The target is the STAS-like domain-containing protein of Pasteurella multocida.

Target sequence: MKRKQMTNEIKIYVKDFSDDPFGRDDNDGPFNGDKFRREYLSDAFKKFDKIIVDFDGLQAFPGTSFIGSAFVGLMTIDKIPYQTILSKLEVLPKDSVYPETVKIILNTQRHLTIGRL

Starting antibody Fv, numbered sequentially along each chain: VH: DVQLQESGPSLVKPSQTLSLTCSVTGDPGRALKVSWIRKFPGNRLEYMGYVTPFGKTYYNPSLKSRISITRDTSKNQYYLDLNSVTTEDTATYYCANFNRGYWGQGTLVTVSA VL: DIVLTQSPATLSVTPGNSVSLSCRASQSIGKYLHWYQQKSHESPRLLIKFGKKLMSGIPSRFSGSGSGTDFTLSINSVETEDFGMYFCQQRTATPYTFGGGTKLEIK

Predicted structure:
């Protein structure tokens, strides 16, 4: 039996960061999207082939400012190409608004990394 | 559910390094931010620091030159090293994730000649 | 460092009566306060997060209130299992400091 190349993957639960995350940066509160990116996402995308981000169990929708700061910041601050983010990222729960919301926000802002092609 | 458990020596001599392990079980592959806390005789709790799932750290300035917090994700283990201990470092040591309320059972470390 | 001052240091109560425990912060911490119970020889148990969110499995006789600098943990109709130490912790800024504790004991 040929051993399949194992995908190096990590699962990140947003509720482990905060079950009530909100805002863009430290001016908005201590559990903001920039901090989630810095503490969890930035290094995950550098070190793993697959990153699963699971939004289950939050008290409320964290807002598009949180999602934008967390995920668009991967392109604008961490300089990770849009296609690399798409290829590595899976967003859960699949039956929630989160996969489509993250995809739309990333796609709408994809031009922010075009100068790096 | 996630469980945390501290392990290491219960007795350390002054000037030595106190070294503890936090083992995480119950949800392998989960990316946890782990903090270390100690409780002194007399019930005072001190926040020592944390490590992110990816190795970024914070150390309480009161301990900054003596403390190191690291992790081994392949073993799902987190480590505390406290250098140059004195009898004032005698405490019960805990590892925790504060957002979920996961705490280890704690381990008493006595620093004595 | 943000200092949390808990009062009273000791609170004696007859089971069945209600009590309130105070935690005061040296500067505003918004809602970002946790309450813990710690019984002898046990690890801390998270009761309340973010000032007022009761954790799953915690009896409804526990409640939290307050924001900014003044926070209260209330226990309605204290039971014998409630005796022990109570700590607050702020989660706004590192170091994530703790209060000095309130000992709840039988009168």

The structures and binding effects described here are plausible estimates from a prediction model, and none has been measured.

## VH F54Y

What happens when Phe54 in CDR-H2 gains a hydroxyl through F54Y? The result is a large predicted loss, and the starting sequence remains the parent. Phe54 rests against the target's Ile10, Tyr40, Asp43, Ala44 and Phe48, while its backbone hydrogen-bonds to Lys47. The variant cannot be placed reliably, but this partly hydrophobic site may have no room or partner for a hydroxyl.

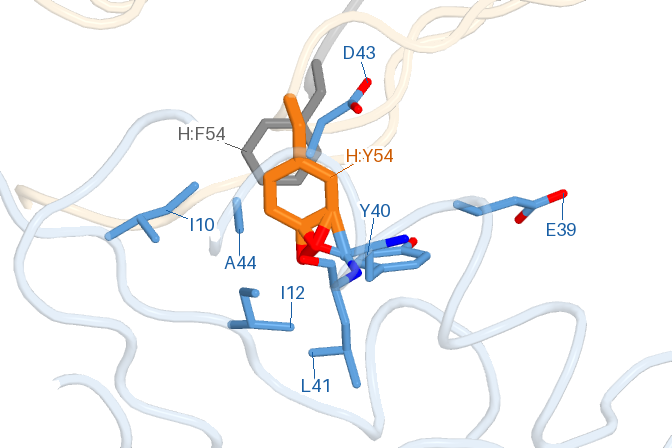
VH F54Y near target Ile10, Tyr40, Asp43 and Ala44, with the old side chain gray, the new one orange and target residues blue. Dashes in these pictures mark polar contacts in a single prediction; the text counts only contacts that most of the models share.

## VH R100N

How does R100N in CDR-H3 fare? It comes out ahead in the prediction and becomes the parent sequence. Arg100 lies against the target's Lys15, putting two positive charges together. Neutral asparagine probably relieves that repulsion, and it also hydrogen-bonds to target Asp16.

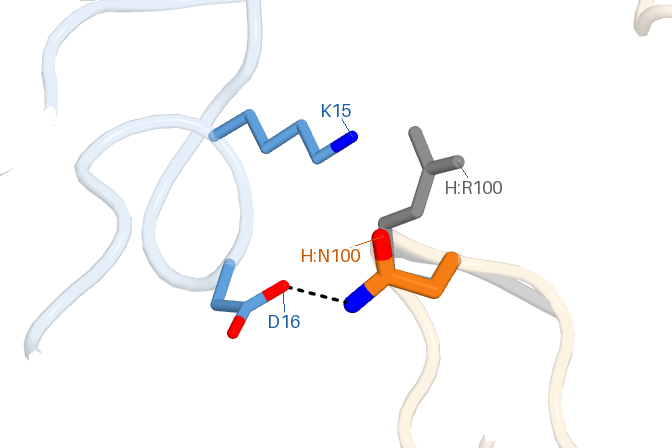
VH R100N beside target Lys15 and Asp16.

## VH Y50K

What does a positive charge do in CDR-H2, as in Y50K? Predicted affinity is about the same, so the parent stays. Tyr50 hydrogen-bonds to the target's Glu39. Lysine forms a salt bridge there instead, but also approaches target Lys35, and the attraction and repulsion may cancel.

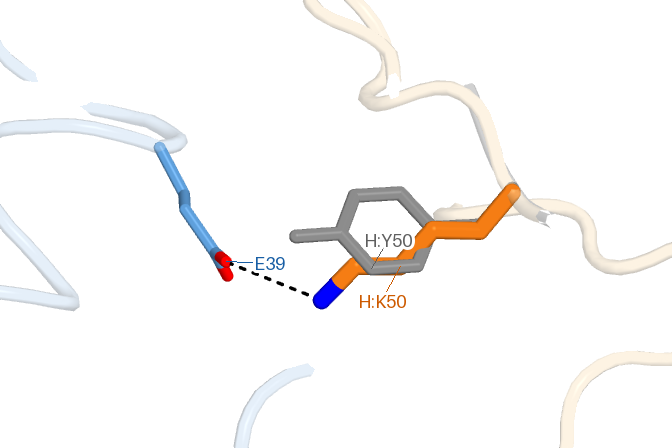
VH Y50K beside target Glu39.

## VL F50M

Does it matter if F50M swaps a CDR-L2 ring for a flexible chain? The calculation rates the two about equally, and the parent is kept. Phe50 lies against target Asp20 and Phe31, whereas methionine only grazes Asp19 and Asp20. VH Thr52 also loses touch with target Glu39. The contacts do not explain why this costs so little.

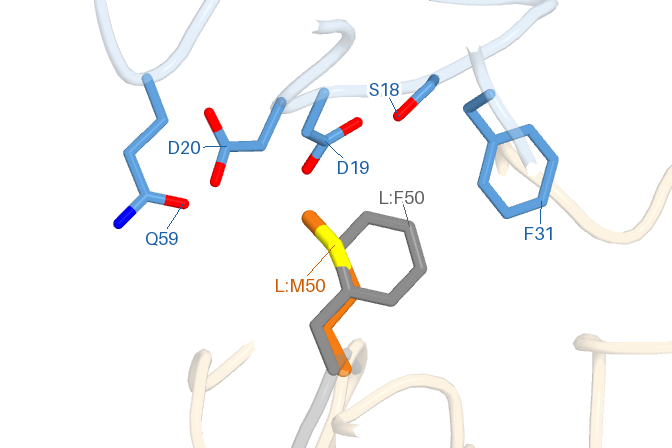
VL F50M near target Asp19, Asp20 and Phe31.

## VH L32S

What follows from L32S, which puts a small polar residue in CDR-H1? It is predicted to diminish binding sharply and is dropped. Leu32 touches the target's Asp16, and with serine the model finds no dependable arrangement of the complex. One contact hardly accounts for that, so leucine may also support the loop's shape.

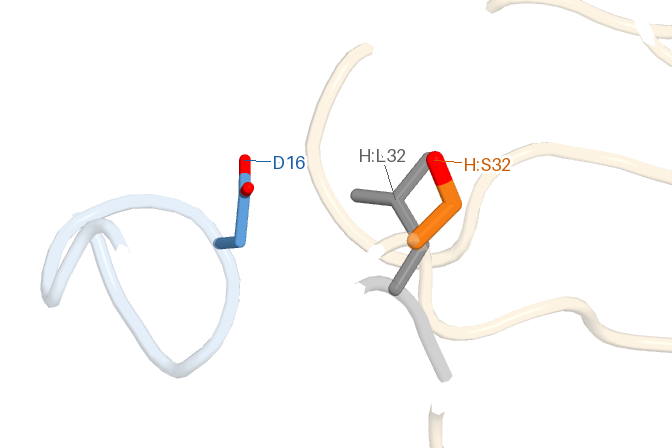
VH L32S beside target Asp16.

## VH R30N/F54Y

How does the pair R30N/F54Y compare with the parent? It comes out far behind in the prediction and is set aside. Arg30 in CDR-H1 touches target Tyr13 and forms a salt bridge with Asp16, though it also sits near Lys15. The variant's placement is too uncertain to show what replaces these contacts or those of Phe54. F54Y already gives a large predicted loss alone, so the effect of R30N cannot be separated.

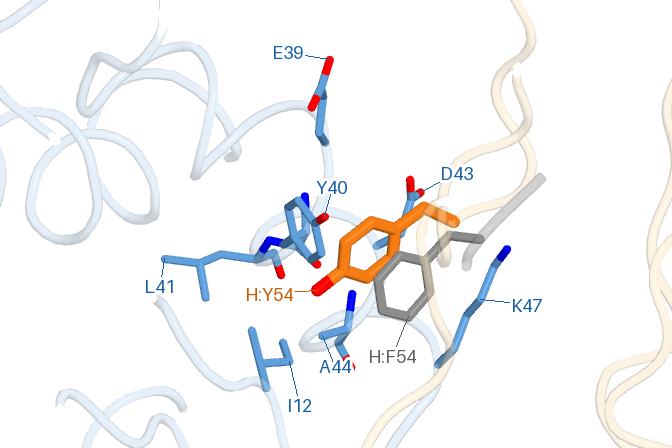
VH F54Y, with the variant laid onto the earlier design's pose, near target Tyr40, Asp43, Ala44 and Lys47.

## VL Y32V

What is the effect of Y32V in CDR-L1? Predicted affinity decreases, and tyrosine stays. Its ring covers Pro30 and Phe31 in a target loop, while the shorter valine just brushes Phe31. Other contacts go too: VL Phe50 with target Asp20, VL Arg91 with Phe31, and VH Thr52 with Glu39. The ring seems to help seat its neighbors.

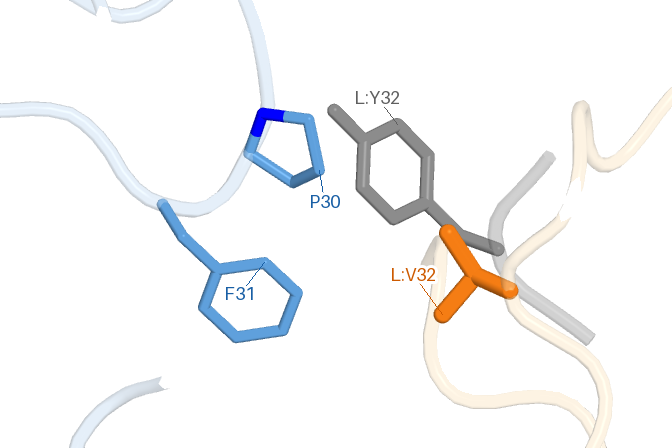
VL Y32V beside target Pro30 and Phe31.

## VH L32F/Y50R

What do two larger side chains, L32F/Y50R, do together? The variant is disfavored by the calculation and is not kept. Arg50 turns the hydrogen bond with target Glu39 into a salt bridge, but Phe32 lacks leucine's contact with Asp16. VH Arg30 gives up its Asp16 salt bridge and moves toward target Glu9, Ile10 and Phe48, and VH Thr52 leaves Glu39. A disturbed CDR-H1 is a plausible cause, though neither change is tested alone.

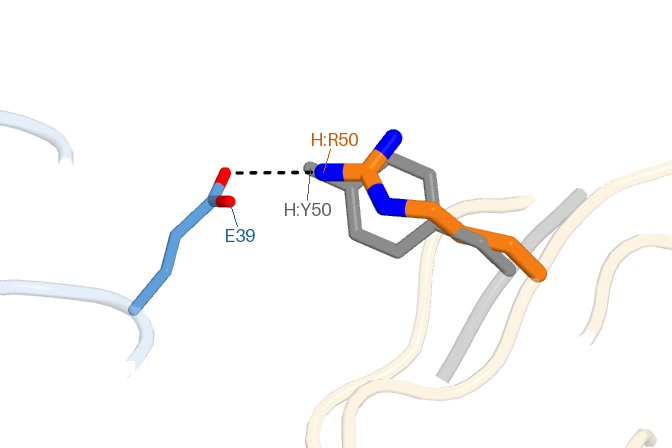
VH Y50R beside target Glu39.

## VH Y50F

How much does the hydroxyl removed by Y50F matter? Predicted binding is essentially unchanged, and the parent stands. Phenylalanine cannot make tyrosine's hydrogen bond and scarcely reaches target Glu39. That bond appears dispensable, perhaps because VH Lys33 already pairs with the same glutamate.

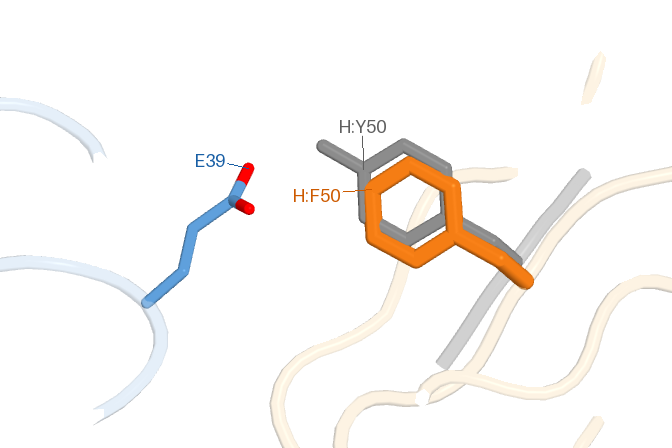
VH Y50F beside target Glu39.

## VH V34I/VL K53R

What comes of combining VH V34I with VL K53R? The pair brings a predicted gain, and both changes enter the parent sequence. Neither valine nor isoleucine at VH 34 in CDR-H1 holds a contact with the target. In CDR-L2, Lys53 touches only target Gln59 in the current parent, while arginine keeps that contact and adds a salt bridge to Asp19. Its longer reach offers an explanation, but an indirect contribution from Ile34 cannot be excluded.

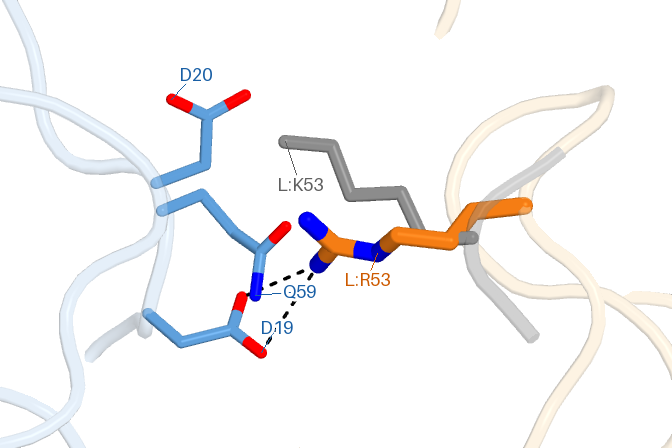
VL K53R near target Asp19, Asp20 and Gln59.

## VH K56I

What if K56I makes this CDR-H2 position hydrophobic? The variant comes out behind in the prediction, so lysine is retained. Lys56 forms a salt bridge with Asp43 on a target helix, whereas isoleucine merely leans on Glu39. A nonpolar contact is probably poor compensation on this acidic surface.

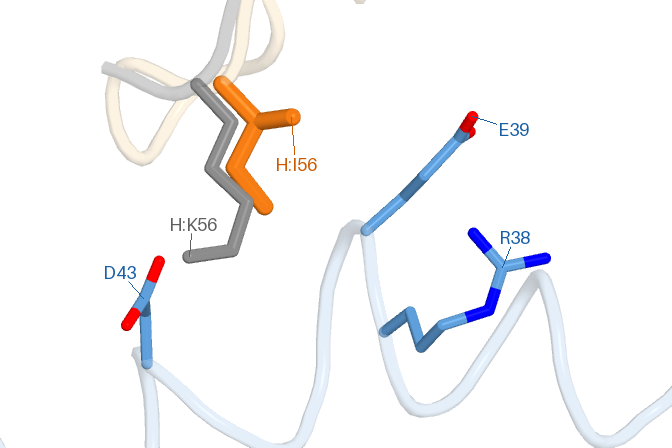
VH K56I near target Arg38, Glu39 and Asp43.

## VH A31L

How does CDR-H1 respond to the extra bulk of A31L? The change is predicted to boost binding and is carried forward. In the parent, Ala31 only skims target Lys11, Asp16 and Tyr40. Leucine reaches Ile10 and Ile12 on a target strand, and its backbone hydrogen-bonds to Asp16 and Tyr40. This closer fit apparently outweighs the contacts given up: VH Phe54 with target Lys47 and Phe48, and the VH Asn100 hydrogen bond to Asp16.

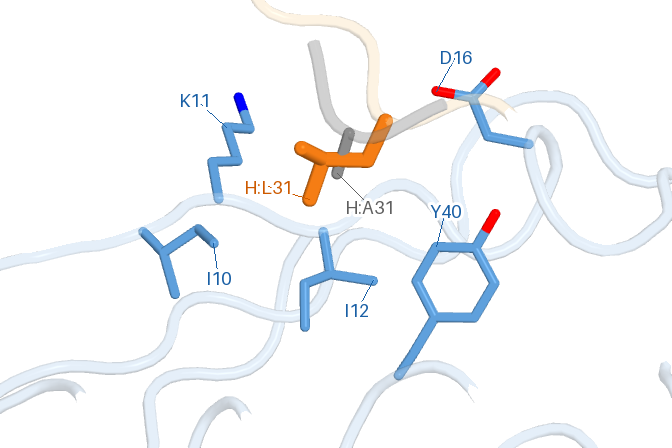
VH A31L among target Ile10, Ile12, Asp16 and Tyr40.

## VH N100S

What does shortening the CDR-H3 residue with N100S do? It makes little difference to the prediction, and the parent is unchanged. Asn100 now hardly meets target Asp16, and serine has no lasting contact. VH Leu31 loses its backbone bond to Asp16, while VH Arg30 picks up target Tyr13. The tie suggests that what matters here now is keeping positive charge away from target Lys15.

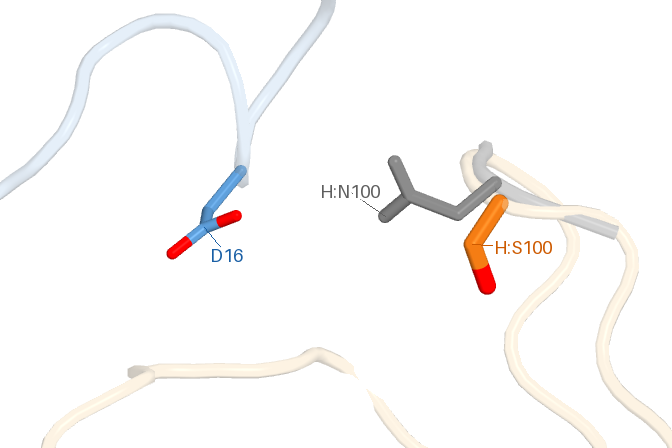
VH N100S near target Asp16.

## VH L32Q

How does L32Q, polar but close to leucine in size, perform? It gives a predicted loss, and leucine remains. Glutamine drops the contact with target Asp16. VH Leu31 loses both backbone hydrogen bonds, and VH Asn99 loses its bond to the backbone of target Lys15. Added contacts from VH Arg30 and Phe54 do not appear to compensate. This fits the idea that Leu32 positions the surrounding loop.

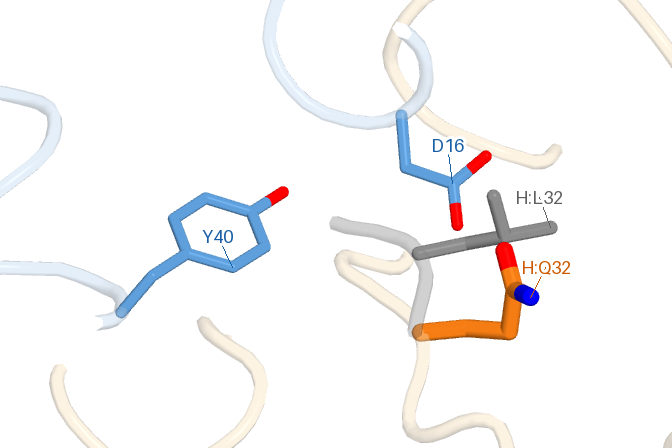
VH L32Q near target Asp16 and Tyr40.

## VH L31V

What happens when L31V trims this side chain by one carbon? Predicted affinity decreases, so Leu31 is kept. Valine still touches target Ile10 but misses Ile12, and the backbone bonds to Asp16 and Tyr40 disappear, although VH Phe54 regains target Phe48. Like alanine, valine seems too short to fill the site.

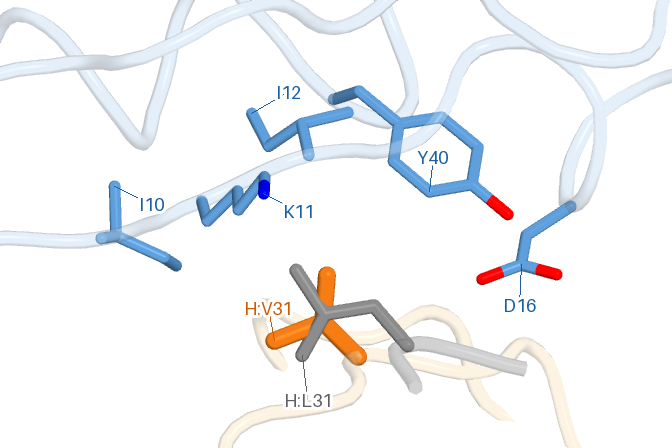
VH L31V among target Ile10, Ile12, Asp16 and Tyr40.

## VL Y32L

How does leucine compare with the CDR-L1 tyrosine in Y32L? The calculation disfavors it, and the parent is retained. Leucine keeps the contact with target Pro30 but not with Phe31. VL Phe50 parts from target Asp20, VH Leu31 loses its bond to Asp16, and VH Lys33 comes near the like charge of target Lys35. Both aliphatic replacements suggest that spanning this loop takes a broad ring.

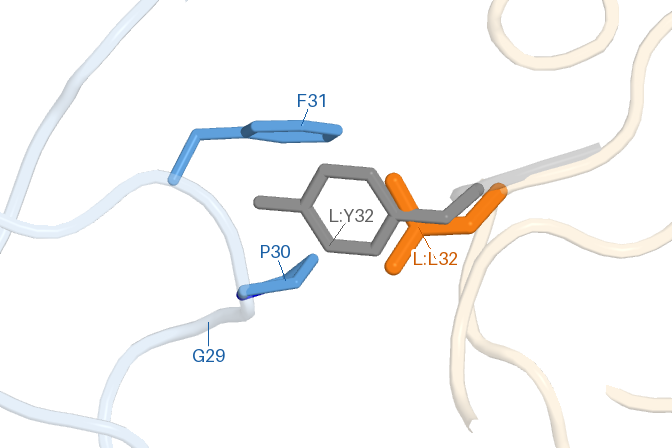
VL Y32L near target Gly29, Pro30 and Phe31.

## What this target wants

The best design carries VH A31L/V34I/R100N and VL K53R. It comes out far ahead of the start in the prediction, with a confidently modelled interface.

Final sequence: VH: DVQLQESGPSLVKPSQTLSLTCSVTGDPGRLLKISWIRKFPGNRLEYMGYVTPFGKTYYNPSLKSRISITRDTSKNQYYLDLNSVTTEDTATYYCANFNNGYWGQGTLVTVSA VL: DIVLTQSPATLSVTPGNSVSLSCRASQSIGKYLHWYQQKSHESPRLLIKFGKRLMSGIPSRFSGSGSGTDFTLSINSVETEDFGMYFCQQRTATPYTFGGGTKLEIK

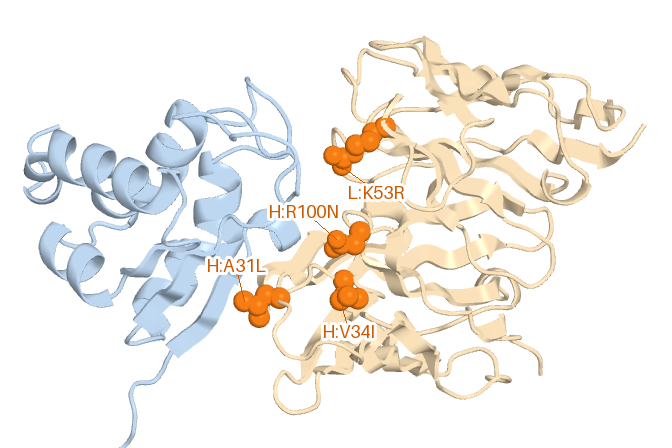
The final complex, with the target pale blue, the binder pale orange and side chains that differ from the start as orange spheres.

The predictions favor well-fitted hydrophobic side chains: leucine at VH 31 against target Ile10 and Ile12, leucine at VH 32 beside Asp16, and phenylalanine at VH 54 against Ile10 and the helix bearing Tyr40 and Ala44. Tyrosine at VL 32 is preferred over the target's Pro30 and Phe31.

Around these, positive residues meet the target's acids. VH Arg30, Lys33 and Lys56 pair with Asp16, Glu39 and Asp43, while VL Lys31 pairs with Asp20, and VL Lys49 and Arg53 with Asp19. Of these, only Lys56 is tested alone. VH 100 is favored as a small neutral residue, and VH 50 and VL 50 tolerate the single changes tried.

The calculations argue against tyrosine at VH 54, polar residues at VH 32, shorter side chains at VH 31, aliphatic ones at VL 32 or VH 56, and arginine at VH 100 beside the target's Lys15.